# Tuning a minibinder against a Pseudomonas DUF3077 protein

The target was a DUF3077 domain-containing protein from Pseudomonas.

Target sequence: MHTSDSPPITTAQGVVFHCTGDAHQQRALFCVVDGVPIGDALSSISDLLAPARAAVYAAAMGEQVLAGDSAWLVHHSLDSAKAVVDALIGTLNPP

Starting minibinder sequence: SRYEVLEYDGVELPLPTDDEREMDLAFLDLIDKFIDVMDRFRRGELTEENRRLLRGYGLLAIEVLERMRRRRAQ

Co-folded model of the target and the binder:
């Protein structure tokens, strides 16, 4: 039995986000789990972006205000999506 | 309208700076571009250019959102 000629594209280890603490410690609270297949990871990014996009759209149309908690949730969704992208690109573009 | 050009890794975004609604709409366009590149990845188009675009649009989206938040806080 032979394995594939190329490794599957999965999320890389060690990608963290949501930094907390003071500048002295600079800790991240969340981490992208490694080994998630690219298809699943991209689907998760889409799921994170959809409500964020909807919230901004409502604000752009004057239907809601993008401030306080809603702005924070949109930011968190984007921060999470960006971390997943970094984890995928880290696998595609290793050091 | 006034514009500030934001850039990351060769990806440029002219961002309106004097109208809250125009900035919101520019952000939505950026998210659409981000999603479009994600769709290319789903179809197997894993080129260096598409990787750069995905990373760039992601970083720009975060930066634009921070600017939108700061503007509304003032």
């Amino acid at each position: 039995m032979h394995t594939s000629d190329s490794p599957p594209i999965t999320t890389a280890q060690g990608v963290v986000f949501h930094c907390t603490g003071d500048a002295h410690q600079q800790r991240a609270l969340f981490c992208v789990v490694d080994g998630v297949p690219i298809g699943d990871a991209l689907s998760s990014i889409s799921d994170l972006l959809a409500p964020a996009r909807a919230a901004v759209y409502a604000a752009a149309m004057g239907e809601q205000v993008l401030a306080g908690d809603s702005a924070w949730l949109v930011h968190h969704s984007l921060d999470s999506a960006k971390a997943v992208v970094d984890a995928l690109i880290g696998t595609l573009n290793p050091p | 309208s006034r514009y500030e050009v934001l850039e990351y890794d060769g990806v440029e975004l002219p961002l309106p700076t004097d109208d809250e609604r125009e900035m919101d709409l520019a952000f939505l366009d950026l998210i659409d571009k981000f999603i479009d590149v994600m769709d290319r990845f789903r179809r197997g188009e894993l080129t260096e250019e598409n990787r750069r675009l995905l990373r760039g649009y992601g970083l720009l989206a975060i930066e634009v959102l921070e600017r939108m938040r700061r503007r509304r806080a003032q």

Every structure and outcome described here was a computed prediction, and none was measured in a laboratory.

## The far end of helix 2 and the start of helix 1

Each trial was built on and compared with the template, the best design so far. The first made p.Arg69Lys in the starting binder's helix 2, where the arginine lay against target Ala71. Predicted affinity fell, and Arg69 stayed. The lysine only grazed target Ala71 and His75. Since the charge was preserved, arginine's longer reach and flat tip probably mattered.

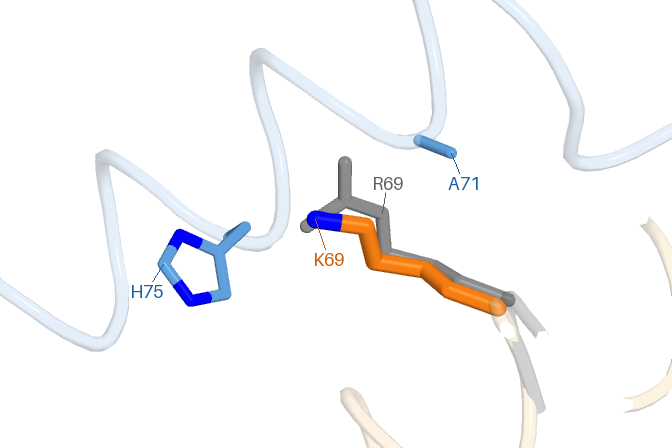
The p.Arg69Lys site, with the old side chain in gray, the new one in orange, and target Ala71 and His75 in blue. Only one of the repeated predictions is pictured each time, with dashes for its possible hydrogen bonds; the text follows the consensus of the predictions, so the two can differ.

Trial 2 introduced p.Asp24Val/p.Arg72Tyr. Binder Asp24, in helix 1, rested on target Ala60, while binder Arg72, in the terminal loop, brushed target Leu66. Predicted affinity fell sharply, and the pair was dropped. The binder could no longer be placed reliably, so there were no contacts to interpret and either mutation could have been responsible.

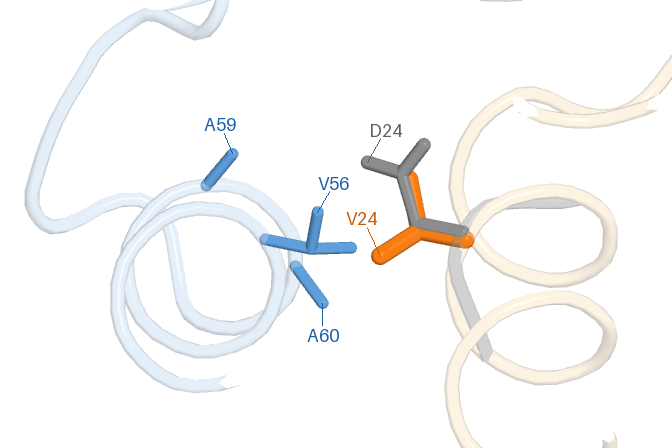
The p.Asp24Val mutation near target Val56, Ala59 and Ala60, with the variant laid onto the earlier design's pose.

## Along helix 1

Trial 3 tested p.Phe34Tyr in the middle of helix 1, where the phenylalanine touched target Ile45, Leu49 and Val85. Predicted affinity rose sharply, and Tyr34 entered the template. The tyrosine met target Leu49 and Ala81, and other contacts shifted: binder Met38 traded target Ser46 for Leu49, and binder Phe41 reached target Ile38. No hydrogen bond to the target appeared for the added hydroxyl, so the benefit may have come from better seating of the helix on this hydrophobic patch.

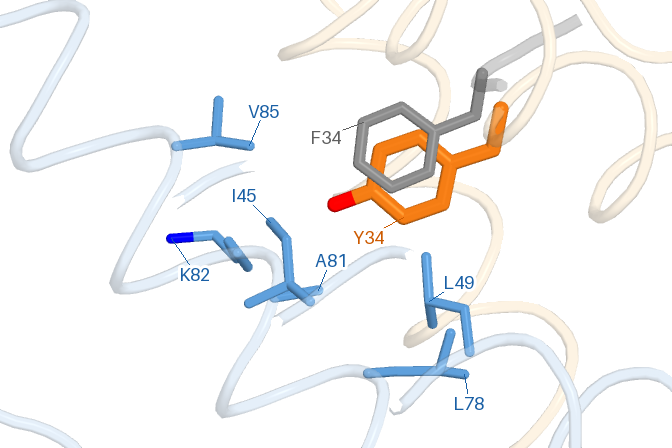
The p.Phe34Tyr site among target Ile45, Leu49, Leu78, Ala81, Lys82 and Val85.

In trial 4, p.Arg21Tyr/p.Asp24Leu altered the start of helix 1. Binder Arg21 touched target Ala60 and hydrogen-bonded to its backbone, while binder Asp24 lay against target Ala59 and Ala60. A large fall in predicted affinity left the template as it was. No dependable binding arrangement emerged. Losing the arginine's hydrogen bond was one plausible cause, and a hydrophobic residue at position 24, as in trial 2, was another.

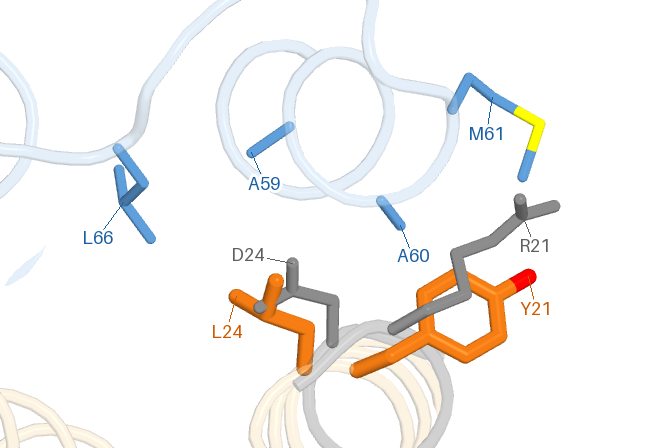
The p.Arg21Tyr/p.Asp24Leu pair beside target Ala59, Ala60, Met61 and Leu66.

## The edge from target Ala60 to His75

Trial 5 combined p.Leu25Ile/p.Leu65Ala. Binder Leu25, in helix 1, touched target Ala60, and binder Leu65, in helix 2, touched target Leu66, Val74 and His75. Predicted affinity rose, and both mutations were carried forward. Binder Ile25 still met target Ala60, whereas the small alanine kept only target His75. Elsewhere, binder Leu28 gained target Ala60, and binder Arg42 hydrogen-bonded to the backbone of target Leu42. The binder may have settled differently, but neither mutation could be credited alone.

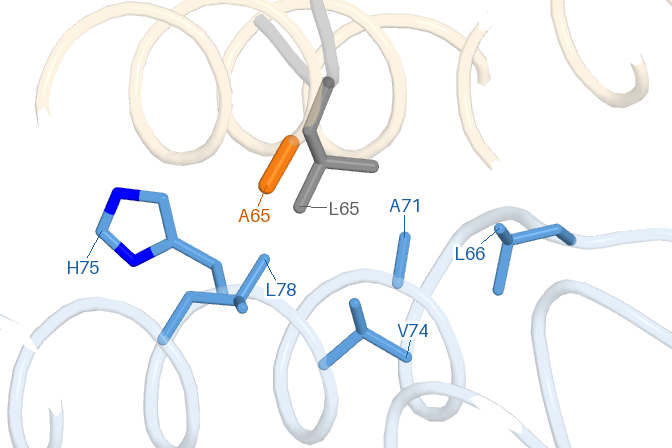
The p.Leu65Ala site with target Leu66, Ala71, Val74, His75 and Leu78.

Trial 6 made p.Arg72Lys in the terminal loop, where the arginine now leaned on target Ala67. Predicted affinity held about steady, and the template kept Arg72. The lysine scarcely reached target Ala67, and binder Leu28 lost target Ala60, suggesting that neither contact contributed much.

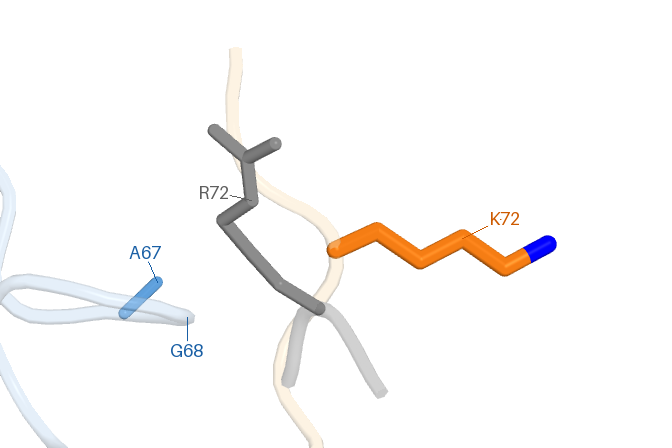
The p.Arg72Lys site next to target Ala67 and Gly68.

## Around target Leu42 and Ile45

Trial 7 applied p.Arg42Leu/p.Ala61Ser. Binder Arg42, late in helix 1, lay along target Leu42 and hydrogen-bonded to its backbone and to target Ser46. Binder Ala61, in helix 2, touched target Leu78. Predicted affinity fell steeply, so neither mutation was kept. Both new residues still touched their respective target leucines, but the hydrogen bonds were gone, and binder Phe41 lost target Leu42. Leucine's lack of a polar tip offered a likely explanation, although placing serine against a hydrophobic residue may also have hurt.

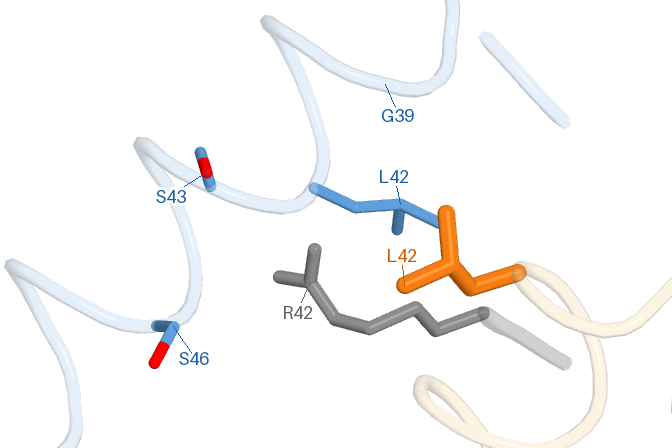
The p.Arg42Leu site facing target Gly39, Leu42, Ser43 and Ser46.

One helical turn away, trial 8 tested p.Met38Val, replacing a methionine that spanned target Ile45 and Val85. The result was a rise in predicted affinity, and Val38 joined the template. The valine touched only target Ile45. Binder Arg51 gained hydrogen bonds to target Asn93 and the backbone of target Leu92, while binder Leu28 and Arg42 gave up some contacts. A compact side chain may have fitted more easily here, and valine has less flexibility than methionine to surrender on binding.

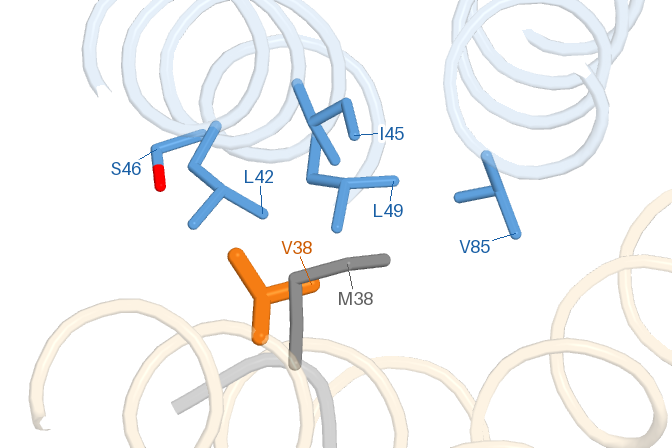
The p.Met38Val site among target Leu42, Ile45, Ser46, Leu49 and Val85.

## The flanks at target His75 and Leu92

Trial 9 paired p.Ile25Ser/p.Glu66Ile. Binder Ile25 touched target Ala60, and binder Glu66, in helix 2, touched target His75. Predicted affinity was essentially unchanged, and the pair was not adopted. The serine only skimmed target Ala60, while the new isoleucine stayed against target His75, which gained a hydrogen bond from binder Arg69. Either both positions were tolerant, or a loss at one offset a gain at the other.

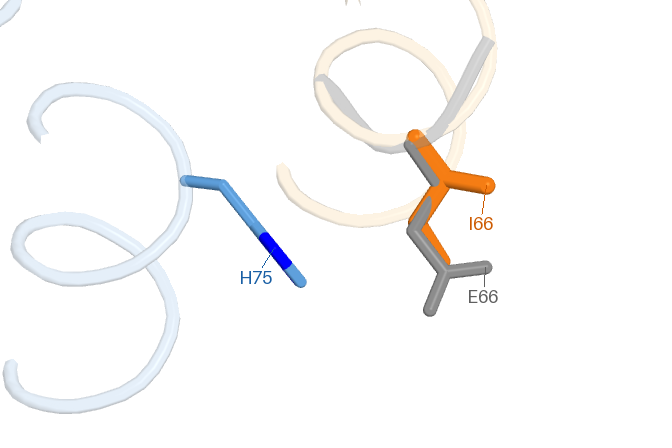
The p.Glu66Ile site beside target His75.

Trial 10 placed p.Arg51Leu early in helix 2. The arginine contacted target Ile89 and Leu92 and made the hydrogen bonds that had appeared in trial 8. Predicted affinity stayed about level, and Arg51 remained. The leucine touched target Ile89 and Asn93 without hydrogen bonding. Those bonds were perhaps worth little, as often happens at an interface edge where water competes for the same groups.

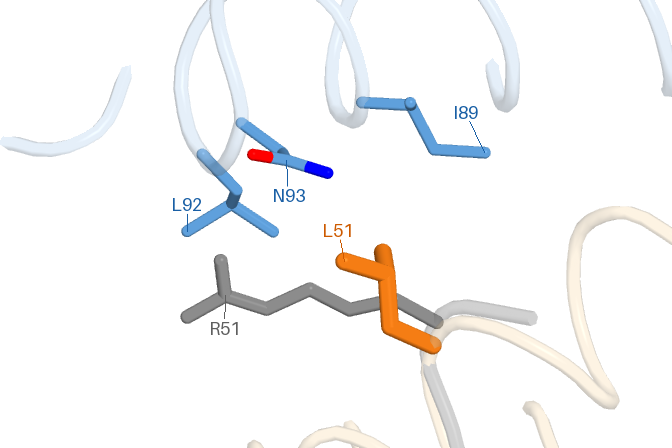
The p.Arg51Leu site with target Ile89, Leu92 and Asn93.

## The hydrophobic center and its rim

Trial 11 made p.Tyr34Leu, removing a ring that now sat against target Leu49 and Val85. Predicted affinity fell by a wide margin, and Tyr34 was retained. The leucine reached only target Leu49, and binder Leu46 lost target Ile38. Hydrophobicity alone appeared insufficient. Since phenylalanine had also fared much worse than tyrosine, the site seemed to favor the full shape of the hydroxyl-bearing ring.

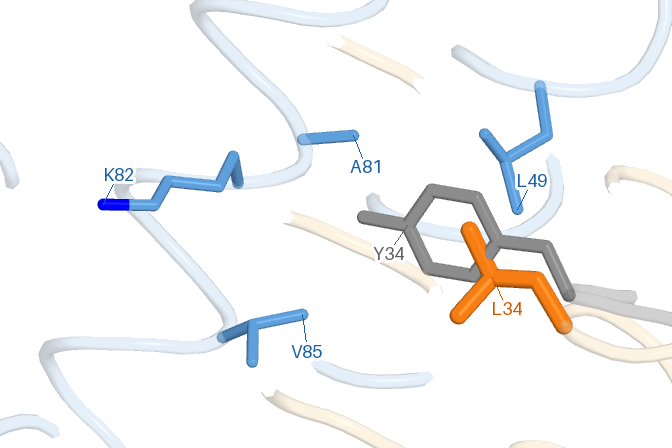
The p.Tyr34Leu site against target Leu49, Ala81, Lys82 and Val85.

In trial 12, p.Arg21Trp/p.Ala61Trp replaced the binder arginine that hydrogen-bonded to target Ala60 and the binder alanine facing target Leu78. There was a steep fall in predicted affinity, and both mutations were discarded. The binder's position on the target became uncertain. The lost hydrogen bond could have explained this, as could crowding from a bulky ring in a space previously filled by a methyl group.

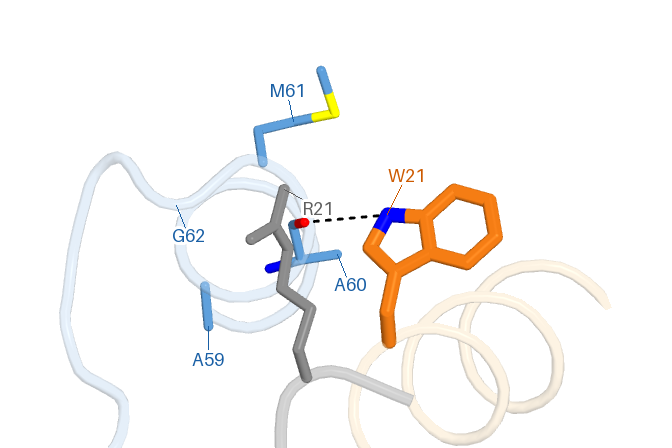
The p.Arg21Trp site near target Ala59, Ala60, Met61 and Gly62.

Trial 13 tried p.Arg72Met at the loop position resting on target Ala67. Predicted affinity hardly moved, and the template stood. Methionine preserved the contact without carrying a charge. Together with the lysine result, this suggested that the position had no particular need for arginine, and it made the mutation at position 24 the likelier cause of the fall in trial 2, though tyrosine was never tested alone.

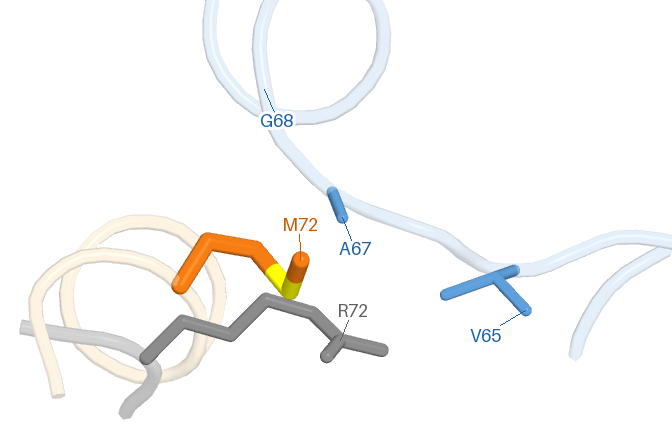
The p.Arg72Met site alongside target Val65, Ala67 and Gly68.

Trial 14 examined p.Asp24Asn, where the aspartate lay against target Ala59 and Ala60. No clear change in predicted affinity followed, so Asp24 stayed. Asparagine kept both contacts, and binder Phe41 picked up target Ile89. The negative charge thus seemed dispensable. A small polar side chain may have been what suited this position, which would also fit the paired trials involving valine and leucine.

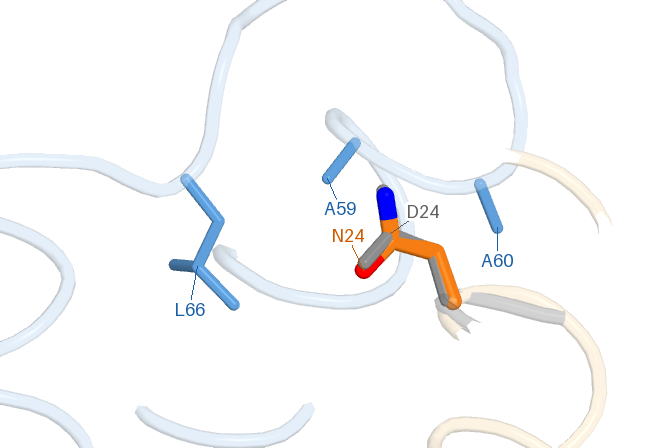
The p.Asp24Asn site with target Ala59, Ala60 and Leu66.

## The patch around target Leu66 and Val74

Trial 15 introduced p.Phe27Tyr/p.Arg42Lys, both in helix 1. Binder Phe27 nestled among target Val56, Leu66, Val74 and Leu78. Binder Arg42 touched target Leu42 and now hydrogen-bonded to target Ser43 and Ser46. Predicted affinity fell sharply, and the template was unchanged. The tyrosine lost target Leu66 and Val74, and the lysine lost the bond to target Ser43. A hydroxyl may have been unwelcome in that nonpolar pocket, and lysine may have been less able to bridge the serines, but the effects could not be separated.

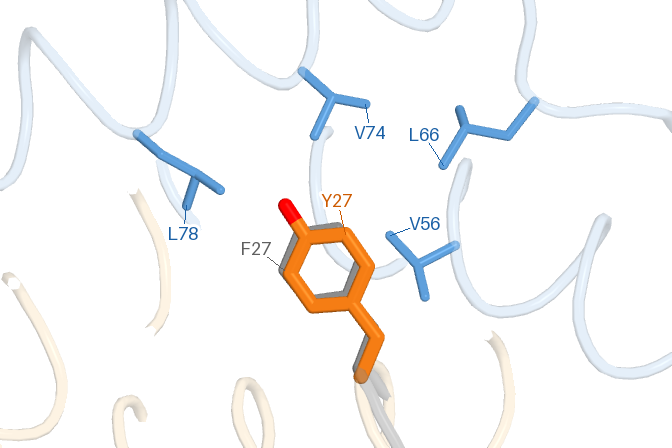
The p.Phe27Tyr site among target Val56, Leu66, Val74 and Leu78.

Trial 16 made p.Ala65Leu, restoring the starting residue where alanine touched only target His75. Predicted affinity remained about the same, and Ala65 was kept. The leucine regained target Leu66 and Val74, but binder Phe27 lost target Val74, so contacts may simply have been redistributed. This hinted that Ile25 had mattered more in trial 5, although the template had since changed and trial 9 had replaced that isoleucine without a net cost.

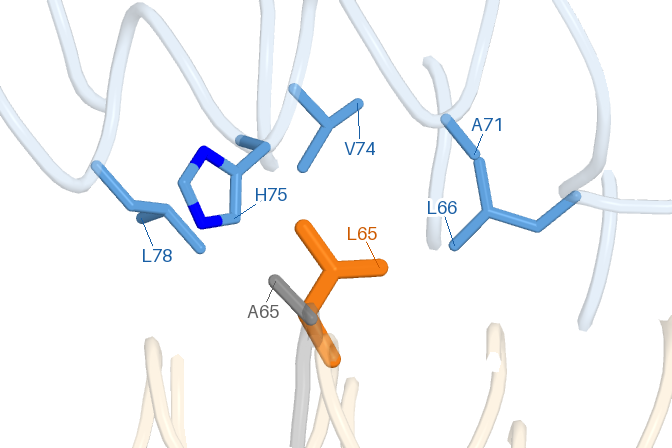
The p.Ala65Leu site facing target Leu66, Ala71, Val74, His75 and Leu78.

## The whole interface

The best design overall came from trial 8 and carried p.Leu25Ile/p.Phe34Tyr/p.Met38Val/p.Leu65Ala. Its predicted affinity was far above that of the starting binder, and its interface was modelled with confidence.

Final minibinder sequence: SRYEVLEYDGVELPLPTDDEREMDIAFLDLIDKYIDVVDRFRRGELTEENRRLLRGYGLLAIEVAERMRRRRAQ

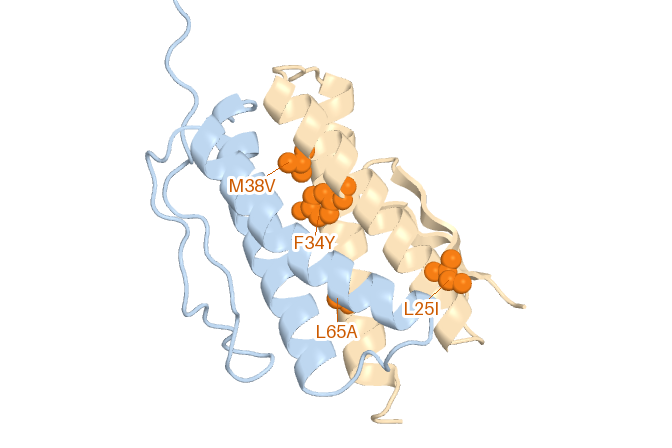
The final complex, with the target in pale blue, the binder in pale orange, and side chains that differ from the start as orange spheres.

The predictions favored a binder that covered the target's hydrophobic helical face with closely fitted side chains. The clearest preferences, each isolated by a single mutation, were tyrosine at binder position 34 against target Leu49 and Val85, compact valine at 38 against target Ile45, and arginine over lysine at 69 near target Ala71. Paired mutations pointed less firmly to phenylalanine at 27, a small polar residue at 24, alanine at 61, and hydrogen-bonding arginines at 21 and 42, toward opposite ends of helix 1. The salt bridge from binder Asp32 to target Arg53 was present in both the starting and final designs but was never tested.

Binder positions 51, 65 and 72, and perhaps 25 and 66, accepted some substitutions with little predicted effect. The predictions argued against leucine at 34 and, with the caution owed to paired mutations, against aromatic residues at 21, hydrophobic ones at 24, tyrosine at 27, leucine or lysine at 42, and serine or tryptophan at 61.